# Reading an antibody interface on a cyclin-like subunit

The target is the cyclin N-terminal domain of the RNA polymerase II holoenzyme cyclin-like subunit from Debaryomyces hansenii: ESRRKLLLLEKKMIQNGFIKDYPNVEYDANTRIYLHNLLIKLGRRLNVRQIALATAEIYMSRFLIKVSLKEINVYLLVTTCLYAACKIEECPQHIRLITSEARNLWPEYIPQDVTKLAEFEFYLI

The starting binder is an antibody Fv: VH: QVQLVQSGAEVKKPGASVKVSCKGSGYTFRVYDIHWVRQAPGQRLEWIGEIHPFFGGAKYNQKFKGRVTLTVDISASTAYMELSSLRSEDTAVYYCAREDFGEGGYEGLIWGQGTLVTVSS VL: DVVMTQSPLSLPVTPGEPASISCRSSQSLLASSGNNFLNWYLQKPGQSPQLLIYGASNRYSGVPDRFSGSGSGTDFTLKISRVEAEDVGVYYCMQDLGSHLTFGQGTKVEIK

Predicted structure:
């Protein structure tokens, strides 16, 4: 069932132009370092505890192990994972604030419509 | 040791183009974003743009939009800045700079040595 | 764009004496995290800029403790408690909170 939701997520992400339909995205140590750096860049702009950053990294790792795509909108992934992690660690960030800070960093990758971030979060669960 | 080595000085005529290279070594090139900054004689430092080597996306200062293109060659660990339709006011030292992450997180920029571009009529 | 304004633009100093450089931003650089997105760079003659202070007050690795940064929001200060001959050059403040990086005009520190 979780794998069916992941397959539906891949289709939705392709339809929305978040990623290209490529086989086998390899999650390696270099990708992990890049995602960590993105998370740090966003997190230092927000009132975020270290535990929430750690939870967000776990969310990203679990997602990218299961999703076999060559290109992904990692900037939206980082933003959404941090948003979700902050909620789980009981230090929620307002969706408009986190989206605004993410757009300052990555305007070409973060949609202005905050409902896209909420939609993506739904597929992470 | 992290190092950014830029291409050599160039002399160009107005209306020409210049392409400055920036080779990164001592680190995994694709995992750190690259900024480009210039400094005209006696002027402040001016940000040109940023490129994300992992996906190749770029962000530009609107002042340069339409004249500047940032690219990367991951296999060569090299970033490029191309500036077209050169004017005399484009005479400057052009720097590439890599984002730096330390034990305390993001700390700022590590700079290349600079490339002098002279535009003379 | 966030406008960065430094003062003074020229600062002749006597070795061993303190120096102070001011930087003001047109918008607050204080994020909701409590971090100030203000860095200080030194460009020594004939060299590229080198990082001194990040986050308004944190010394970069290897930077002597005679350099200190302070301030928050829109007003920031770099202090050199005892200027040495090797400290000559142009000092720049830079902000990286907005979507573009912007720099102050620079403050030229020289021995008089």
């Amino acid at each position: 069932e979780s794998r069916r939701k992941l397959l539906l997520l891949e289709k939705k992400m392709i339809q929305n132009g978040f990623i290209k339909d490529y086989p086998n995205v390899e999650y390696d140590a270099n990708t992990r370092i890049y995602l960590h750096n993105l998370l740090i860049k966003l997190g230092r702009r927000l009132n975020v505890r270290q535990i929430a950053l750690a939870t967000a990294e776990i969310y990203m790792s679990r997602f990218l192990i299961k999703v076999s795509l060559k290109e992904i909108n990692v900037y939206l992934l980082v933003t959404t994972c941090l948003y979700a992690a902050c909620k789980i660690e009981e230090c929620p960030q307002h969706i408009r604030l986190i989206t605004s800070e993410a757009r300052n960093l990555w305007p070409e990758y973060i949609p202005q419509d905050v409902t896209k971030l909420a939609e993506f979060e739904f597929y992470l669960i | 040791q992290v190092q950014l080595v830029q291409s050599g000085a160039e002399v160009k005529k107005p209306g020409a183009s210049v392409k400055v290279s920036c080779k990164g070594s001592g680190y995994t090139f694709r995992v750190y974003d690259i900024h480009w900054v210039r400094q005209a004689p006696g002027q402040r430092l001016e940000w040109i743009g940023e490129i994300h080597p992992f996906f190749g996306g770029a962000k530009y200062n609107q002042k340069f939009k339409g004249r500047v293109t940032l690219t990367v060659d991951i296999s060569a660990s090299t970033a490029y800045m191309e500036l077209s339709s050169l004017r005399s006011e484009d005479t400057a030292v052009y720097y590439c700079a890599r984002e730096d992450f330390g034990e305390g997180g993001y700390e700022g920029l590590i700079w290349g040595q600079g490339t002098l571009v002279t535009v003379s009529s | 764009d966030v406008v960065m304004t430094q003062s003074p633009l020229s600062l002749p100093v006597t070795p061993g004496e303190p120096a102070s450089i001011s930087c003001r931003s047109s918008q607050s650089l204080l994020a909701s995290s409590g971090n100030n997105f203000l860095n200080w760079y030194l460009q020594k003659p004939g060299q590229s800029p080198q990082l001194l202070i990040y986050g308004a007050s944190n010394r970069y690795s290897g930077v002597p403790d005679r350099f200190s940064g302070s301030g928050s929001g829109t007003d920031f200060t770099l202090k050199i408690s005892r200027v040495e001959a090797e400290d000559v050059g142009v000092y720049y403040c830079m902000q990286d909170l907005g979507s573009h990086l912007t720099f102050g005009q620079g403050t030229k520190v020289e021995i008089k």

Binder residues carry the label VH or VL, and unlabelled residues belong to the target. Numbering runs sequentially along each chain, without an antibody scheme.

The site centres on a helix running through N30, Y34, N37, K41 and R45. At the start, VH F54 and VH F55 cover a patch around Y34, V74 and Y75. Three acids, VH D33, VH E50 and VH E99, surround K41, while the VL loops hold R44 and R45. All structures and outcomes here are computed, and none is an experimental measurement.

Each variant is made from, and compared with, the incumbent, the best design so far.

## VL D96N and VL G98H

What happens when CDR-L3 loses an acid and gains a histidine?

Prediction: The modelled interaction stays about the same. VL N96 keeps the hydrogen bond to R45, which uses the binder's backbone. VL H98 hydrogen-bonds to N104, which glycine only grazed, but VH E50 loses its salt bridge to K41. The starting design remains the incumbent.

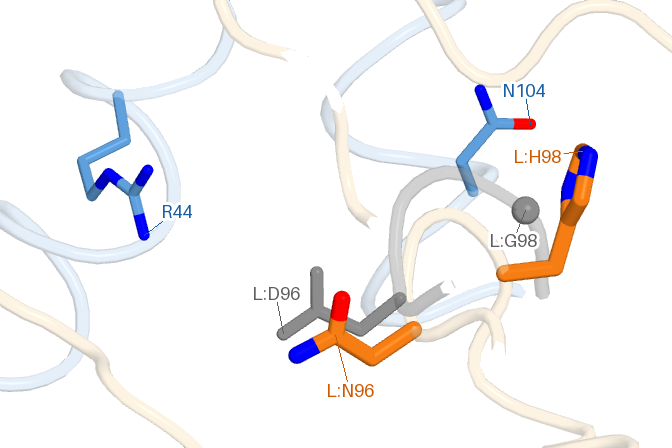
VL D96N and VL G98H near R44 and N104, with old side chains gray, new ones orange and target residues blue. Only one of the repeated predictions is pictured each time, with dashes for its possible hydrogen bonds; only those that persist from model to model count as bonds in the text.

## VH E99W and VL S99T

Can tryptophan replace an acid beside K41, while threonine replaces a serine near N104?

Prediction: The modelled interaction gets far weaker. VH E99 formed a salt bridge with K41, whereas VL S99 only brushed N104. The variant has no reliable placement, so its contacts cannot be read. Crowding by tryptophan is a plausible but untested cause.

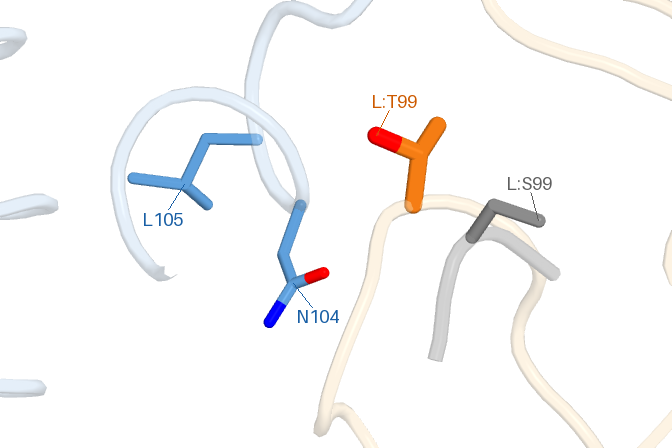
VL S99T near N104 and L105, with the old binder laid onto the new pose.

## VH Y32W, VH H52K and VL F37L

What follows from exchanging three rings for tryptophan, lysine and leucine?

Prediction: The set is predicted to be harmless, with no gain. VH W32 rests against N37 more fully than tyrosine did. VH K52 loosens the contact with Y75, and VL L37 hardly reaches R45, where phenylalanine covered both R44 and R45. These effects may cancel, and the incumbent stays.

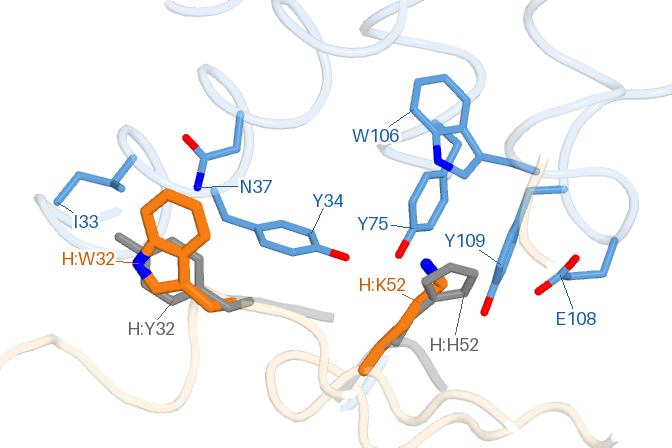
VH H52K and VH Y32W among I33, Y34, N37, Y75 and W106.

## VH H52D and VL A31W

How does an acid in CDR-H2 fare alongside a tryptophan in CDR-L1?

Prediction: The pair is predicted to be harmful. VH D52 trades histidine's contact with Y75 for a hydrogen bond to Y34. VL W31 keeps alanine's contact with R45 and bonds to E101. However, the salt bridges from VH R30 to D28 and VH E50 to K41 disappear, perhaps outweighing those additions.

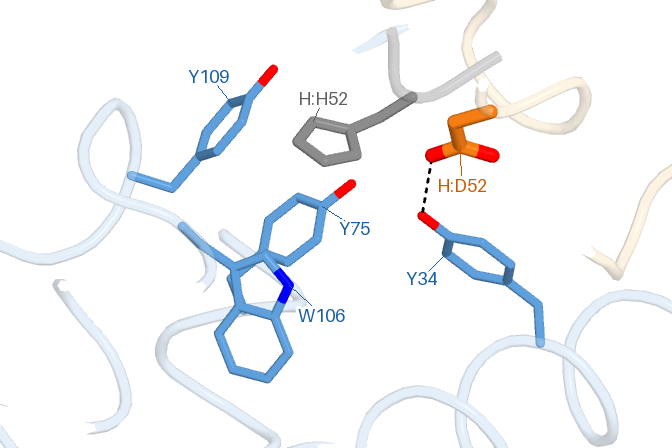
VH H52D beside Y34, Y75, W106 and Y109.

## VH H52L, VL S33D and VL G98Q

What if leucine faces Y75, aspartate faces R45 and glutamine faces N104?

Prediction: A far weaker modelled interaction results. VH L52 preserves the Y75 contact, and VL Q98 remains as peripheral as glycine. VL D33 bonds backbone to backbone with R45 but lacks serine's hydrogen bond to the R44 backbone. A carboxylate cannot donate such a bond and may sit poorly near backbone carbonyls, though its effect is not isolated.

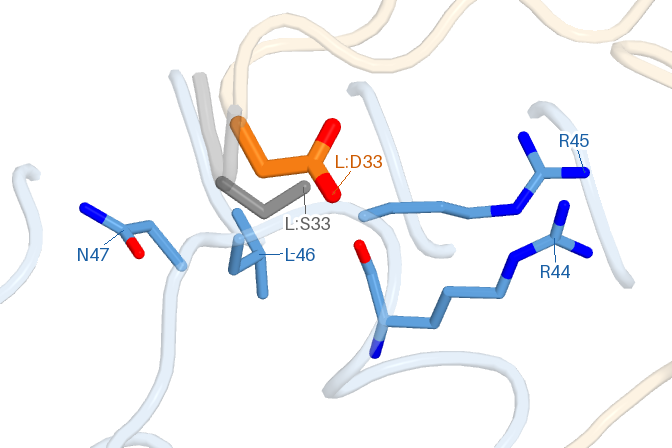
VL S33D against R44, R45, L46 and N47.

## VH D33N and VL S99Y

Suppose an acid near K41 becomes an amide, and a CDR-L3 serine becomes tyrosine?

Prediction: The modelled interaction gets stronger. VH N33 gives up the salt bridge to K41 but keeps the hydrogen bond to Y34. VL Y99 lies against P107 and bonds backbone to backbone with N104, which serine scarcely reached. Aromatic rings stack well on proline, which may contribute. Both changes enter the new incumbent.

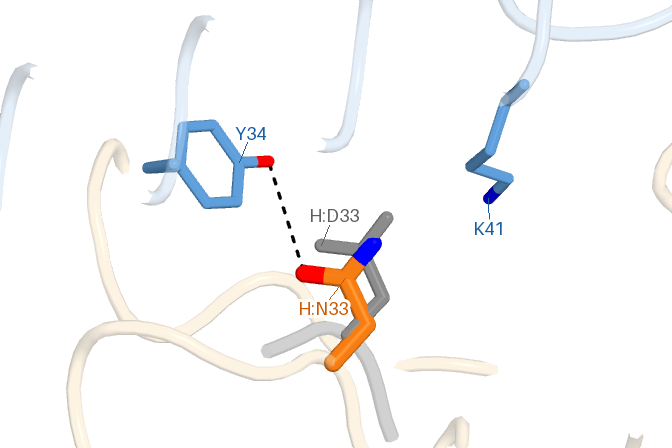
VH D33N with Y34 and K41.

## VH R30H, VL A31D and VL S32H

How do two histidines and an aspartate in CDR-H1 and CDR-L1 behave?

Prediction: Together they are predicted to be very harmful. In the incumbent, VL A31 touches R45, VL S32 bonds to its backbone, and VH R30 merely skims V25. No dependable arrangement emerges for the variant, so the contacts cannot identify a cause.

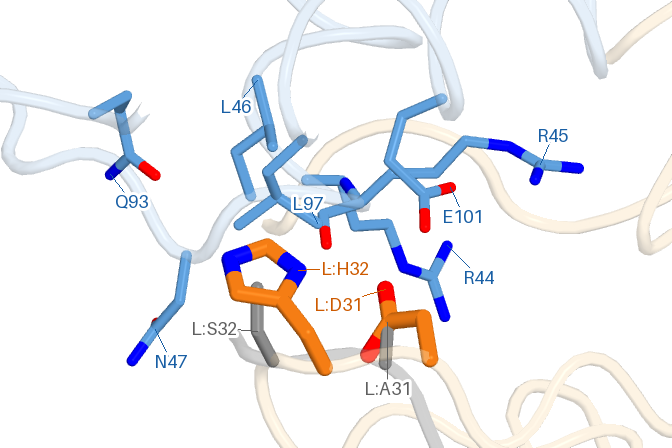
VL S32H and VL A31D near R44, R45, N47, L97 and E101.

## VH H52P, VH G102S and VL A56G

Do changes matter at positions with little or no target contact?

Prediction: These are predicted to be helpful. VH P52, like histidine, only grazes Y34 and Y75, and the other two positions still make no lasting contact. Elsewhere, VH E50 regains K41 and the VH V31 backbone bonds to N37, while VH N33 loses its bond to Y34. Direct contacts do not explain the gain; altered loop shape or flexibility might. All three changes are carried forward.

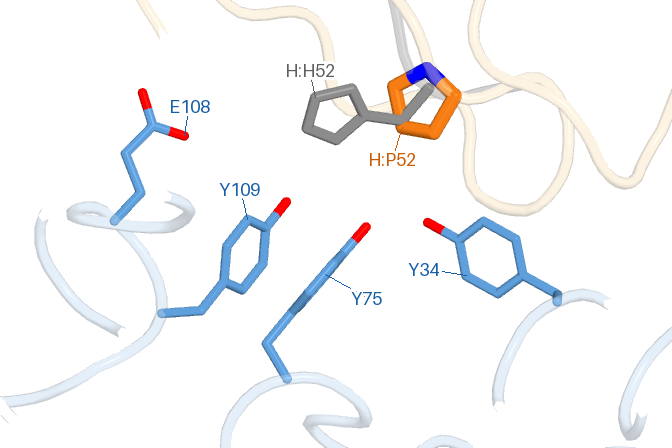
VH H52P near Y34, Y75, E108 and Y109.

## VH F55W, VH A58R and VH E99I

What comes of a larger ring and an arginine in CDR-H2, with isoleucine replacing a CDR-H3 acid?

Prediction: The modelled interaction is essentially unchanged. The binder shifts, and VH W55 adds V25 and T31 to phenylalanine's contacts with Y34 and V74. VH R58 stays uninvolved, and VH I99 loses the K41 salt bridge, which seems dispensable in this combination. None of the changes is kept.

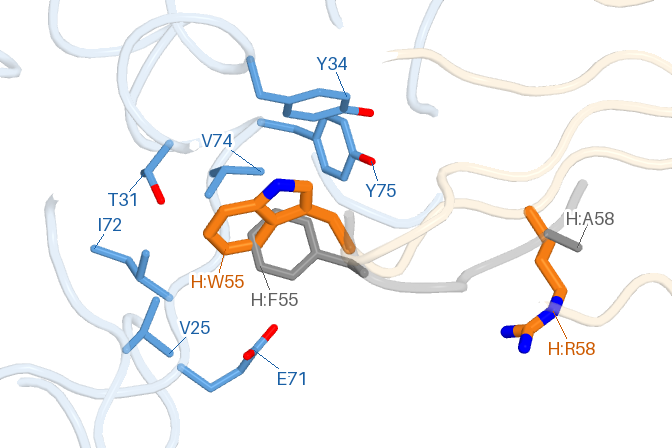
VH F55W and VH A58R with V25, T31, Y34, V74 and Y75.

## VH F54R and VH F101Y

What if two interface phenylalanines become more polar?

Prediction: The changes are predicted to be harmless but bring no advantage. VH R54 replaces ring contacts along N30, T31 and Y34 with a hydrogen bond to T31. VH Y101 retains N37 but releases K41. New bonds from the CDR-H2 backbone to Y75 and Y109 may compensate. The incumbent stands.

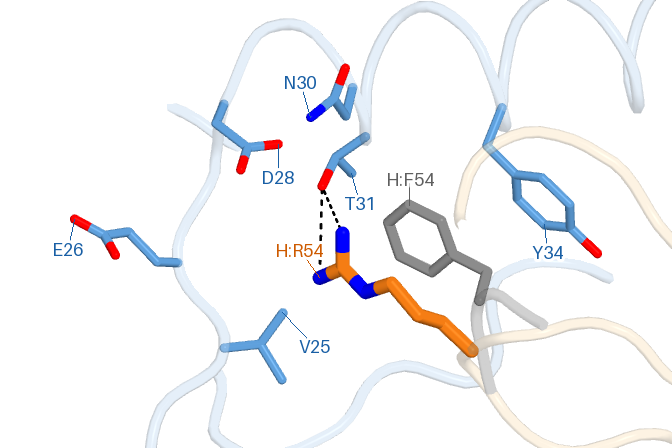
VH F54R near D28, N30, T31 and Y34.

## VH E50W, VH F55V and VL S32T

How does the interface respond when an acid becomes tryptophan, a ring becomes valine and a serine gains a methyl group?

Prediction: The modelled interaction gets much weaker. VH W50 meets W106 instead of pairing with K41. VH V55 moves from Y34 and V74 to Y22, Y75 and Y109, and VL T32 loses serine's bond to the R45 backbone. Any of these disruptions could contribute.

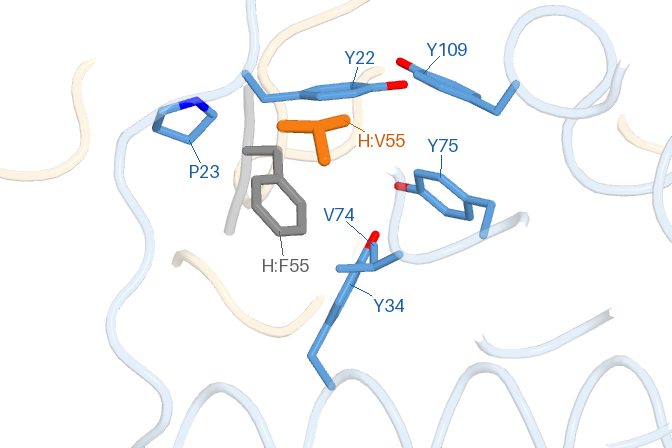
VH F55V among Y22, Y34, V74, Y75 and Y109.

## VH V31E, VH K59L and VL S33Y

What is the effect of adding an acid, removing a lysine and placing tyrosine near L46?

Prediction: Little changes in the modelled strength. VH E31 keeps valine's contacts except Y34, and VL Y33 exchanges serine's R44 bond for bonds to N47 and Q93. VH L59 settles against P107 and E108, where lysine made only glancing contacts. Meanwhile VH E50 loses K41, and the variant is not adopted.

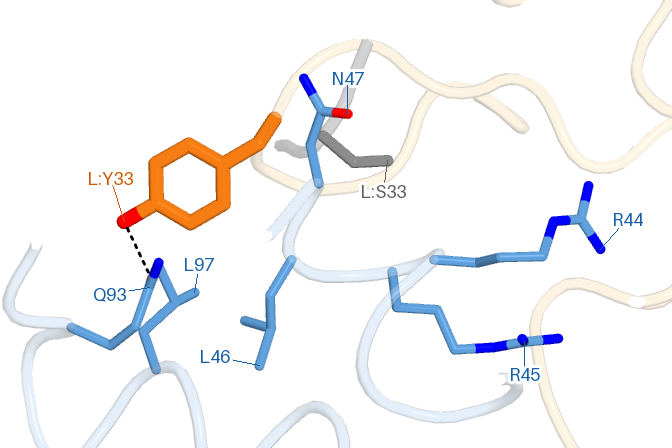
VL S33Y with R44, L46, N47, Q93 and L97.

## VH Y32K and VL S33D

What about a positive charge near N37 and a negative one near R45?

Prediction: This pair is predicted to be very harmful. VH K32 is marginal at the interface, as tyrosine was. VL D33 touches only N47, giving up serine's hold on R44, R45 and L46. Both variants containing this aspartate fare far worse, which suggests that nearby arginines do not make this spot suitable for an acid.

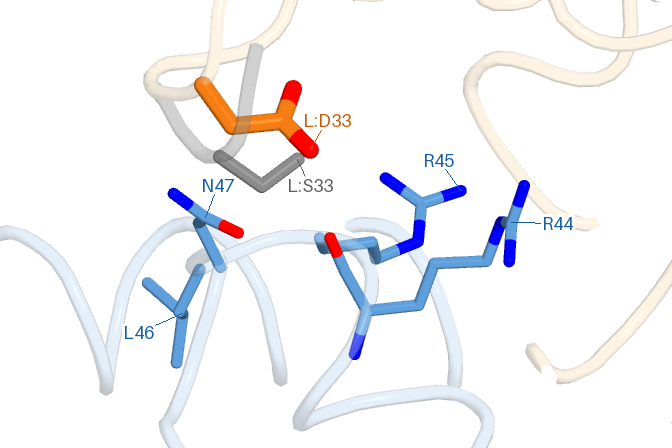
VL S33D beside R44, R45, L46 and N47.

## VH Y32H, VL S33G and VL D96N

What happens with histidine near N37, and glycine and asparagine near R45?

Prediction: The modelled interaction becomes stronger. VH H32 hydrogen-bonds to N37, which tyrosine only brushed. VL G33 trades serine's R44 bond for backbone bonds to R45 and N47, perhaps because glycine lets the loop fit more closely. VL N96 preserves the backbone bond to R45. All three join the incumbent, with their separate contributions unresolved.

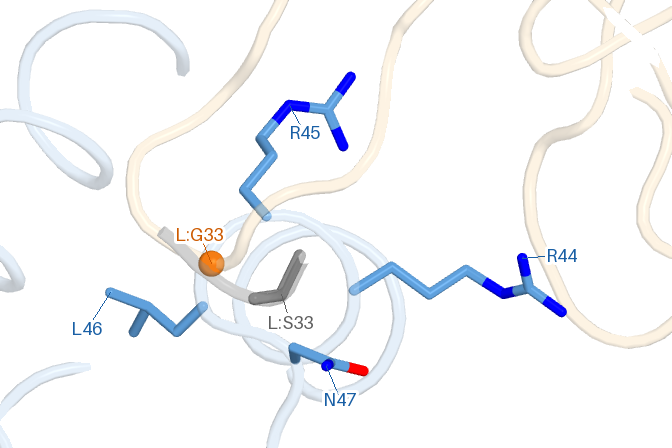
VL S33G against R44, R45, L46 and N47.

## VH T28W, VH V31W and VH F101I

How do two tryptophans in CDR-H1 combine with isoleucine in CDR-H3?

Prediction: The combination is predicted to be harmful. VH W28 meets N30 more fully than threonine did, VH W31 adds a hydrogen bond to it, and VH I101 keeps phenylalanine's partners N37, I40 and K41. The cost may lie elsewhere, since VH H32 loses its N37 bond, VH E50 its K41 bridge and VH F54 its I19 contact.

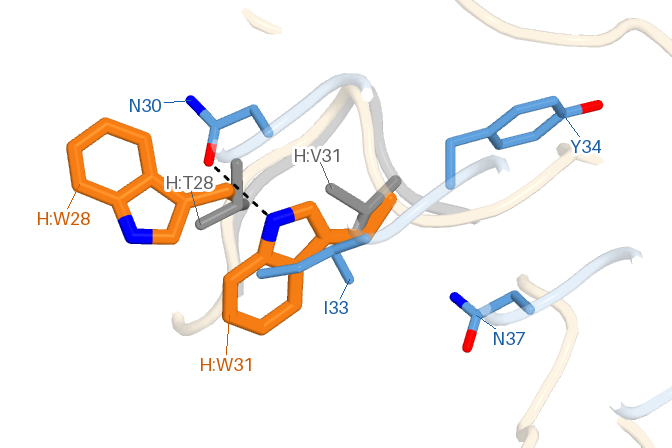
VH V31W and VH T28W near N30, I33, Y34 and N37.

## VL G33S and VL Y99S

What if these two positions return to their original serines?

Prediction: The modelled interaction gets weaker. VL S33 recovers the R44 bond but loses the one to N47. VL S99 gives up tyrosine's close fit on P107 and the backbone bond to N104. At least one of VL G33 and VL Y99 therefore appears to matter, and both stay.

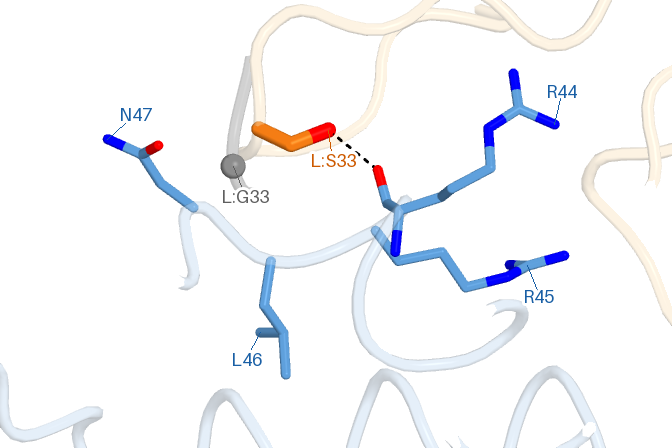
VL G33S with R44, R45, L46 and N47.

## The resulting design

The overall best carries VH Y32H, VH D33N, VH H52P and VH G102S, with VL S33G, VL A56G, VL D96N and VL S99Y. Its interface is confidently modelled, and its predicted interaction is far stronger than the starting design's.

Its sequence is: VH: QVQLVQSGAEVKKPGASVKVSCKGSGYTFRVHNIHWVRQAPGQRLEWIGEIPPFFGGAKYNQKFKGRVTLTVDISASTAYMELSSLRSEDTAVYYCAREDFSEGGYEGLIWGQGTLVTVSS VL: DVVMTQSPLSLPVTPGEPASISCRSSQSLLASGGNNFLNWYLQKPGQSPQLLIYGGSNRYSGVPDRFSGSGSGTDFTLKISRVEAEDVGVYYCMQNLGYHLTFGQGTKVEIK

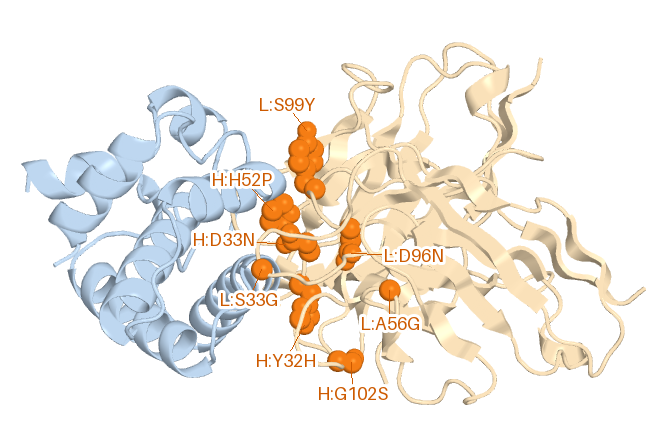
The whole final complex, with the target pale blue, the binder pale orange and side chains that differ from the start as orange spheres.

## What does this target want from a binder?

Along the central helix, the predictions favor hydrogen-bonding side chains, with VH H32 at N37 and VH N33 at Y34, flanked by nonpolar VH V31 and VH F101. VH R30 pairs with D28, and VH E50 and VH E99 pair with K41, although individual salt bridges can be lost without a net penalty.

In CDR-H2, the favored design has VH P52 followed by two aromatic rings. VH F54 lies against I19, Y22 and V25, and VH F55 occupies a hydrophobic patch including F18, Y34, L35, L69 and V74. There is some latitude, as variants containing VH R54 or VH W55 hold level.

For VL, the predictions favor backbone hydrogen bonds around R45 and N47, with glycine at VL 33, supported by the ring of VL F37 on R44 and R45 and that of VL Y99 on P107.

They argue most consistently against aspartate at VL 33. They also caution against tryptophan replacing VH E50 or VH E99, and against larger side chains at VL 31 and VL 32 or paired tryptophans at VH 28 and VH 31. Each warning is an inference from changes made in combination.